# Mutating a nanobody against a zinc beta-ribbon protein

The target is a PF0610-like rubredoxin-like zinc beta-ribbon domain-containing protein from Candidatus Woesearchaeota.

Target sequence: MTRRKEIIEILKKHKISVQELTNIYKTEISEIMEDVDHIKTSFKQKFKTKPPQCNFCGFVYKERSKIKKPSRCPKCKHEDIIPLLFWIEE

Starting nanobody, numbered sequentially: QVQLQESGGGLVQAGGSLRLSCAASGSISSIYFMTWYRQAPGKQREWVATMSFTGFTTYASSVEGRFTLSRDNAKNTVYLQMNSLKPEDTAVYYCNLWQIGSDYWGQGTQVTVSS

Modelled complex:
Amino acid sequence: MTRRKEIIEILKKHKISVQELTNIYKTEISEIMEDVDHIKTSFKQKFKTKPPQCNFCGFVYKERSKIKKPSRCPKCKHEDIIPLLFWIEE
Amino acid sequence: QVQLQESGGGLVQAGGSLRLSCAASGSISSIYFMTWYRQAPGKQREWVATMSFTGFTTYASSVEGRFTLSRDNAKNTVYLQMNSLKPEDTAVYYCNLWQIGSDYWGQGTQVTVSS
């Protein structure tokens, strides 16, 4: 079974970030981003996302469609940011 | 709620072989990763090899071709076969089990490779 097929299985059961996937697969972020992009195309409306959100003040990043984690909250300046999460709803 | 027990470490001459075992017990998720790390004295812990829940394996470049992961699902045990050992492989080897929301670590097993 390929890495991409394993990621699909994870996403069917859990919400997860590209950062966490990169960490567990011990690979480059670009490789994980390529897998996620293919999964998004394949699953269309079943592919769900939750935008990044400041864990301190709750600010939600409305226009963050990129997978890259924001470094600092624009409202409160804290650096505790919940990254973009994605999953598959069956 | 997951316990890990490493074994199989020891003293071996350069060029020799050892087989490490990591036995897992407890509540193991259907999605999990088992990883070997190692830590030499005065150095940071480094990744060695990972086996995914479906058996896909990856290796650090320093050990690829010499180390092989395998698994016995009946015993919830992962093996690290270490061949062509070098003095630079000397370290405490740690088993890790990752599942969503949880990391579990074994106590480590010492591997010493003499020249």

All structures and effects on binding are computed estimates, untested by experiment.

## Step 1: F53L, F56I, I100Q

These mutations render the binder far less potent in prediction. Originally, Phe53 in CDR2 packs against target Glu6, Glu9 and Ile10, Phe56 grazes target Met1 and Glu6, and Ile100 in CDR3 meets target His14. The variant has no reliable pose, perhaps because it gives up nonpolar surface in both loops. The starting sequence remains the working design.

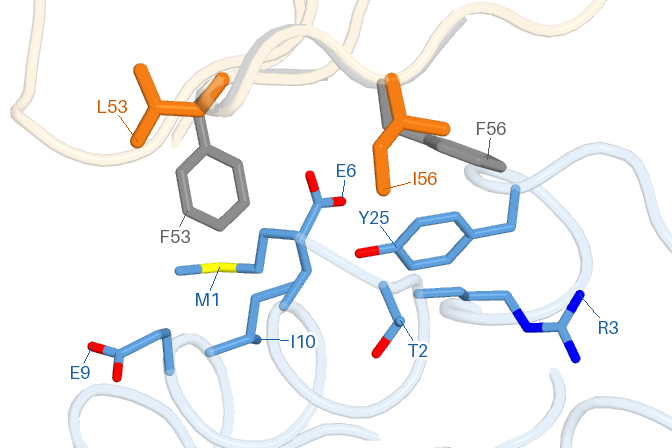
F53L and F56I on the earlier pose near target Glu6, Glu9 and Ile10, with old side chains gray, new ones orange and target residues blue. Here and below, any dashes link polar atoms that lie close in one sampled model; the text counts only contacts that most of the models share.

## Step 2: F33W, F56Y, I100V

For this variant, we'd expect weaker binding than the working design's. Phe33 in CDR1 lies against target Ile10, Ile24 and Tyr25. The mutant docks differently: Trp33 meets target Ile10, His14 and Ile16, Val100 shifts to target Ile10, and Tyr56 hydrogen-bonds to target Glu20 and nearby backbone. These new contacts apparently fail to repay the old, and the mutations are dropped.

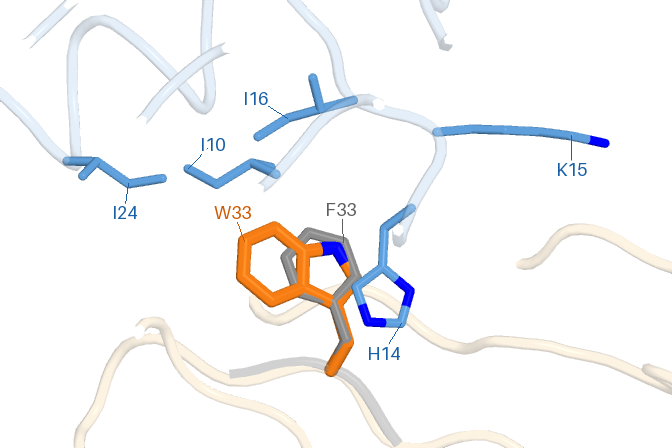
F33W near target Ile10, His14 and Ile16, with the old binder overlaid on the new pose.

## Step 3: I31K, F56Y, I100P

Carrying these mutations, the modeled complex appears about as stable as the working design's. The pose again shifts, with Tyr56 bonding to target Glu20 and Pro100 resting on target Ile24. In CDR1, Ile31 had packed on target Ile10 and Lys13; Lys31 instead hydrogen-bonds to target Asn23 but approaches the like-charged target Lys26. Gains and losses may cancel, and nothing is carried forward.

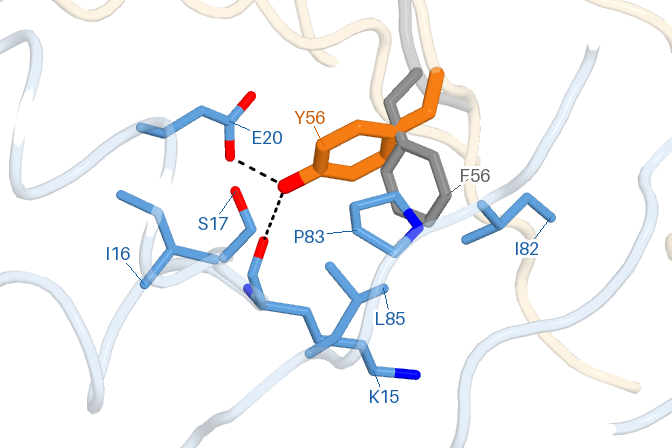
F56Y near target Lys15, Glu20, Pro83 and Leu85, with the old binder overlaid on the new pose.

## Step 4: T54S, T58D

Here predicted binding deteriorates. In CDR2, Thr54 packs on target Met1 and Glu6 and hydrogen-bonds to the latter, while Thr58 only brushes target Tyr25. Serine retains a hydroxyl, whereas aspartate adds a charge at the interface's edge. No dependable pose emerges to separate their effects, and both are discarded.

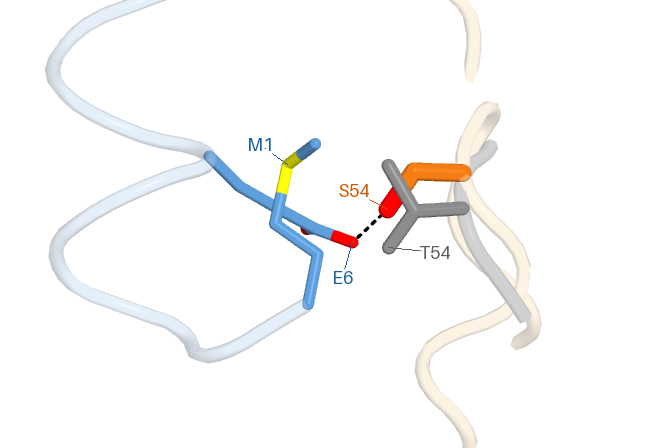
T54S beside target Met1 and Glu6.

## Step 5: S52T, T54S

With this pair, the interface is predicted to bind better. Thr52 keeps the hydrogen bond from Ser52 to target Glu6 and adds packing against it, plausibly through its extra methyl group. Ser54 preserves the contacts of Thr54, which casts suspicion on Asp58 in step 4. This variant becomes the working design.

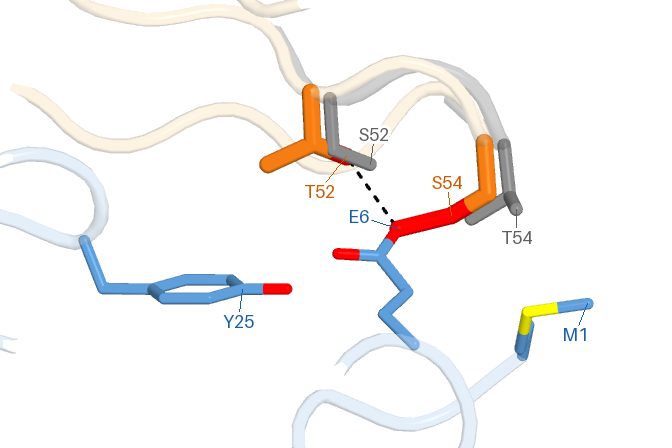
S52T and T54S near target Met1, Glu6 and Tyr25.

## Step 6: F33M, T52D, F53L

These mutations leave the binder much less potent in the model. They remove both aromatic rings that cover target Ile10 and put a carboxylate where Thr52 bonds to the negatively charged target Glu6. Lost packing and repulsion are both plausible causes, though no pose is certain enough to tell. The working design stands.

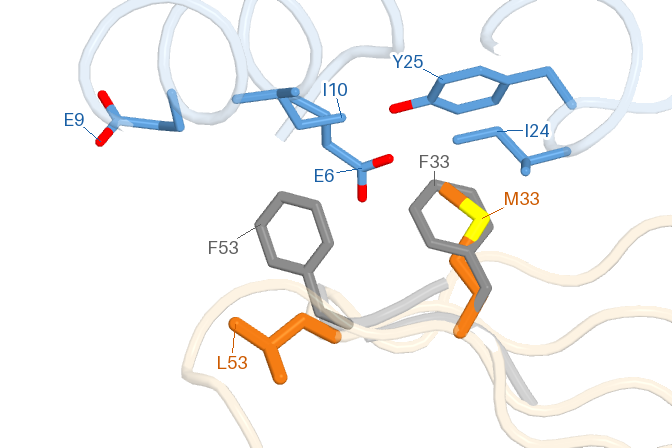
F33M and F53L on the earlier pose near target Glu6, Ile10, Ile24 and Tyr25.

## Step 7: S30N, F33Y

We'd expect this variant to bind far more weakly than the working design. Asparagine lengthens the CDR1 side chain that hydrogen-bonds to target Lys13, and tyrosine brings a hydroxyl to the largely nonpolar patch of target Ile10, Ile24 and Tyr25. Either could disturb a close fit, but the docking is unresolved. Neither is kept.

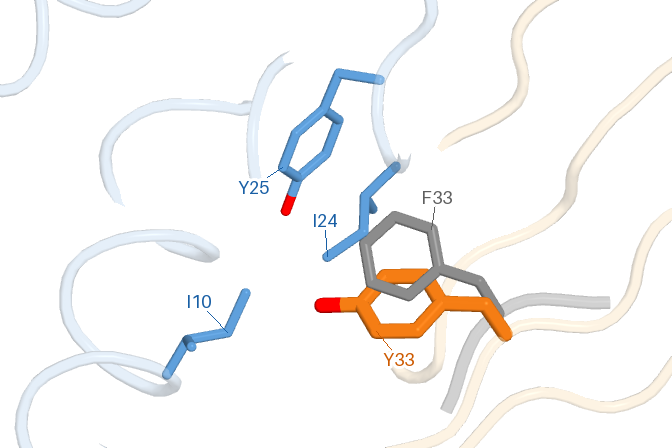
F33Y near target Ile10, Ile24 and Tyr25.

## Step 8: T52I, F53W, G55R

With these mutations, the computed complex appears much less stable. Isoleucine cannot supply the hydroxyl that Thr52 offers target Glu6, tryptophan enlarges the ring against target Ile10, and arginine replaces a glycine that skims target Glu6. CDR2 may become crowded, although no trustworthy pose shows this. The set is rejected.

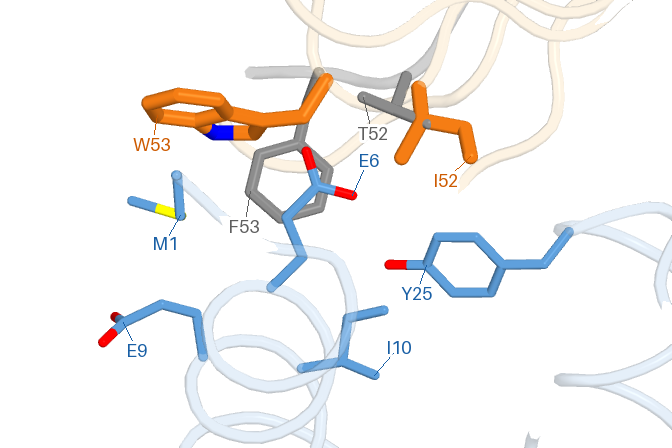
T52I and F53W on the earlier pose near target Glu6, Glu9 and Ile10.

## Step 9: T52W, F53M, I100Q

The takeaway is that predicted binding falls sharply. Position 52 again loses its hydroxyl toward target Glu6, the Phe53 ring gives way to a flexible chain, and a polar amide replaces Ile100 beside target His14. The variant finds no convincing pose, so the cause stays open and the working design is unchanged.

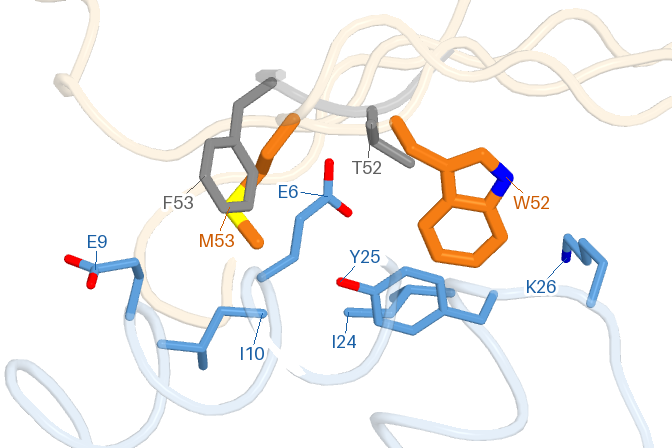
T52W and F53M on the earlier pose near target Glu6, Ile10 and Tyr25.

## Step 10: F33D, F53S, W98Y

This interface is modeled as binding far worse. The nanobody leaves its site, probably because polar residues replace both rings over target Ile10. Asp33 forms a salt bridge with target Lys62, Ser53 has no lasting partner, and position 98 in CDR3 trades target Ile16, Glu20 and Ile24 for target Phe59 and Lys75. The variant is set aside.

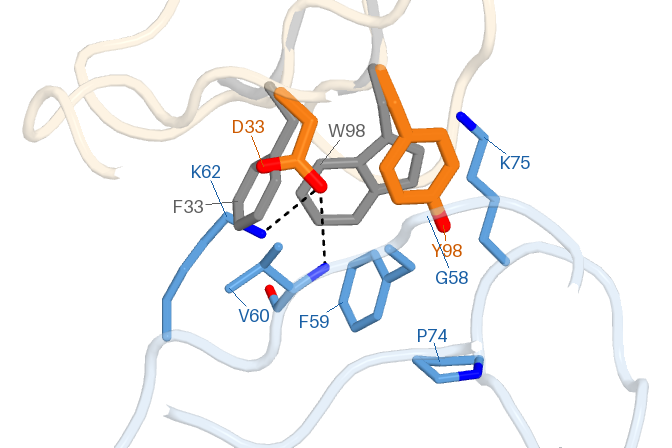
F33D and W98Y near target Phe59, Lys62 and Lys75, with the old binder overlaid on the new pose.

## Step 11: F53M, I100A

This pair makes the binder far less potent by prediction. Both replacements remain nonpolar, but methionine lacks the flat face that Phe53 presents to target Glu6 and Ile10, and alanine may not reach target His14. No reliable pose results, suggesting that shape matters as well as hydrophobicity. Both are dropped.

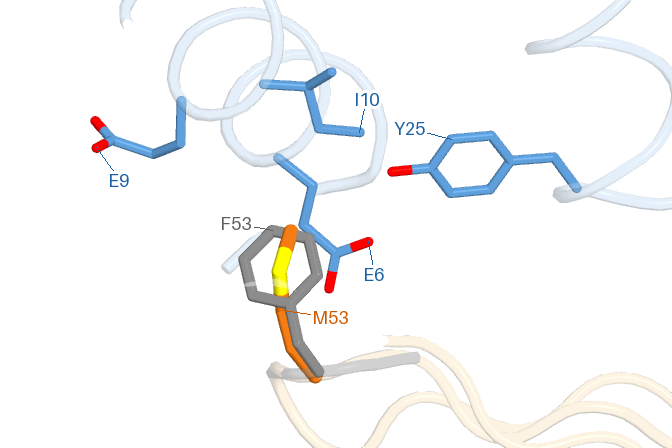
F53M on the earlier pose near target Glu6, Glu9 and Ile10.

## Step 12: F56Y, W98Y, S102R

For this variant, we'd expect stronger binding than the working design's. Tyr56 packs on target Tyr25, where Phe56 only grazed target Met1 and Glu6. Tyr98 gives up target Ile16 but, like tryptophan, hydrogen-bonds to target Glu20 and packs on it and target Ile24. Position 102 in CDR3 makes no steady contact before or after.

Elsewhere, Ile31 gains packing on target Glu9, while framework Tyr37 loses its hydrogen bond to target Lys26. The new aromatic contact may help, but no mutation is tested alone. All three enter the working design.

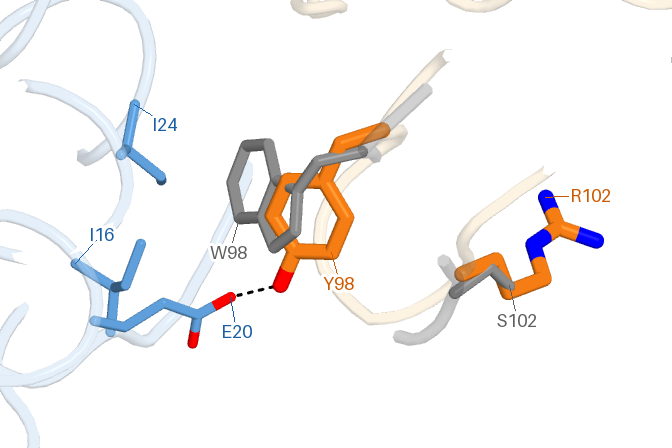
W98Y and S102R, shown with target Ile16, Glu20 and Ile24.

## Step 13: F33W, Y98T

Carrying this pair, the predicted complex looks far less stable. Trp33 still covers target Ile10 and Ile24 and also touches target Tyr25, but Thr98 loses its hold on target Glu20 and Ile24, probably being too short. The packing by Ile31 and Tyr56 disappears too. Phe33 and Tyr98 stay.

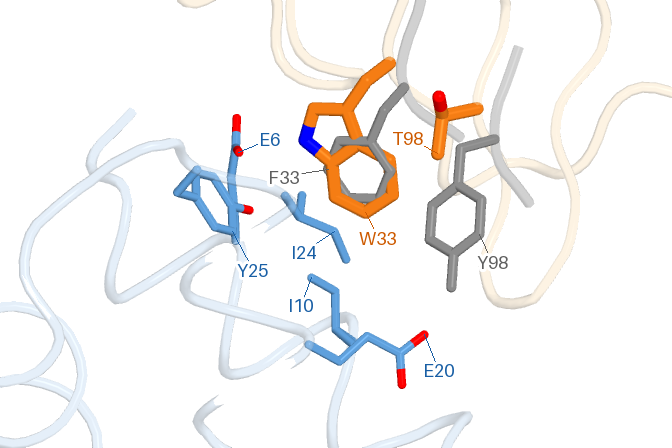
F33W and Y98T near target Ile10, Glu20, Ile24 and Tyr25.

## Step 14: T52S, S54T, Y98W

With these reversions, computed binding deteriorates greatly. The pose changes: Ser52 and Thr54 bond to target Glu20 instead of Glu6, while Trp98 moves to target Ile10, Lys13 and His14. As in steps 2 and 3, Tyr56 combined with these original residues accompanies a different pose, suggesting that its value depends on context. The reversions are not adopted.

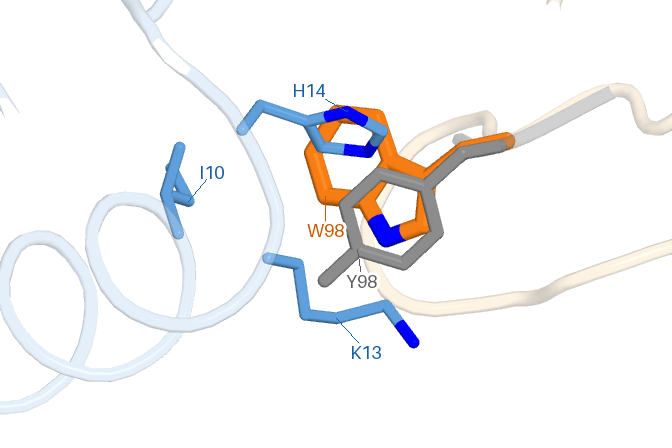
Y98W near target Ile10, Lys13 and His14, with the old binder overlaid on the new pose.

## Step 15: T58D, Y98W

This variant's interface is expected to bind much worse, and its pose is undetermined. Tryptophan has previously made the contacts that Tyr98 makes with target Glu20 and Ile24, though in another background. Aspartate near target Tyr25 accompanies a loss, as in step 4, but is again not isolated. Both mutations are discarded.

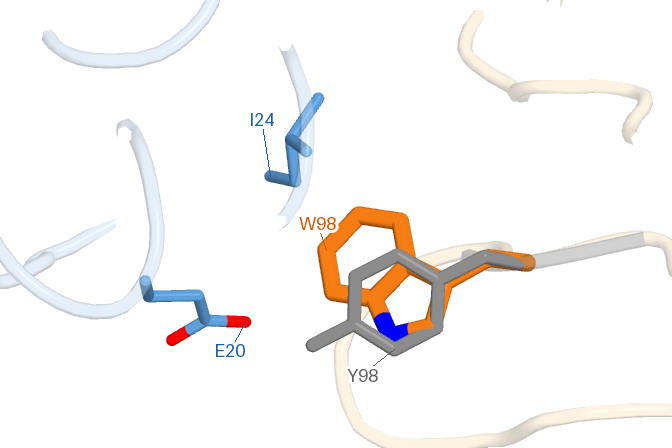
Y98W on the earlier pose beside target Glu20 and Ile24.

## Step 16: I31L, F53D, I100F

These mutations render the binder far less potent in the model. Leu31 reshapes the side chain against target Glu9, and Phe100 adds bulk beside target His14 and Ile16. Asp53 replaces a ring with a negative charge near target Glu6 and Glu9, a likely repulsion, though no credible pose confirms it. None is kept.

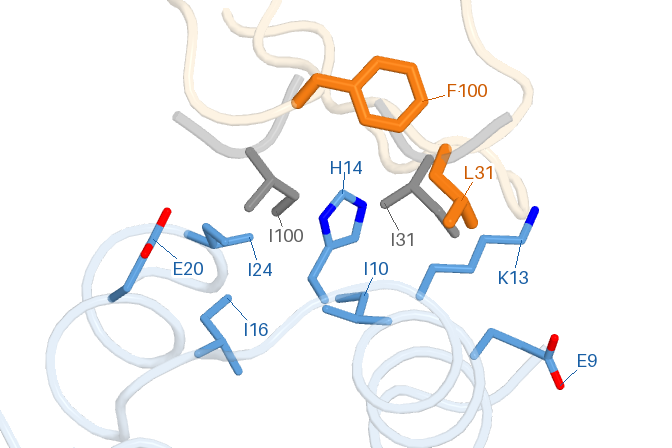
I31L and I100F on the earlier pose near target Glu9, His14 and Ile16.

## What the target wants from a binder

The best design comes from step 12 and carries S52T, T54S, F56Y, W98Y and S102R. It is predicted to bind far better than the starting nanobody, with moderate confidence in its interface.

Final sequence: QVQLQESGGGLVQAGGSLRLSCAASGSISSIYFMTWYRQAPGKQREWVATMTFSGYTTYASSVEGRFTLSRDNAKNTVYLQMNSLKPEDTAVYYCNLYQIGRDYWGQGTQVTVSS

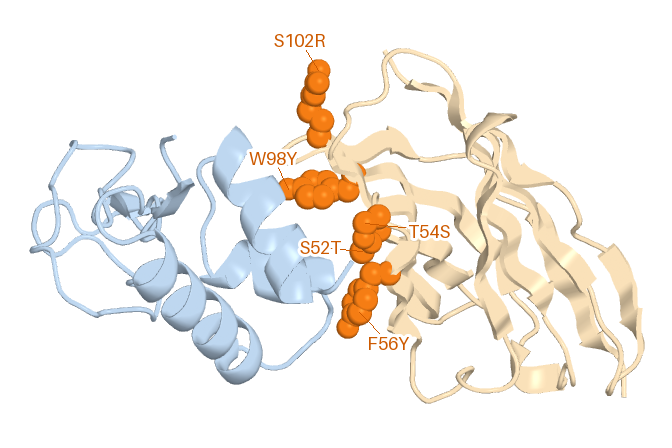
The final complex, with the target pale blue, the binder pale orange and mutated side chains as orange spheres.

The predictions favor phenylalanine at binder positions 33 and 53, covering the helical surface around target Ile10. Every variant replacing either fares worse, although each also carries other mutations. They favor small hydroxyl side chains, Thr52 and Ser54, at target Glu6. In that setting, Tyr98 suits target Glu20 and Ile24, and Tyr56 suits target Tyr25.

Around this core, the modeled binder holds target Lys13 with Ser30, target Glu9 with Ile31, target His14 and Ile16 with Ile100, and target Lys26 with framework Trp47. Arg102 has no demonstrated role.

The predictions disfavor aspartate at 33, 52, 53 or 58, bulky residues lacking a hydroxyl at 52, and a short side chain at 98.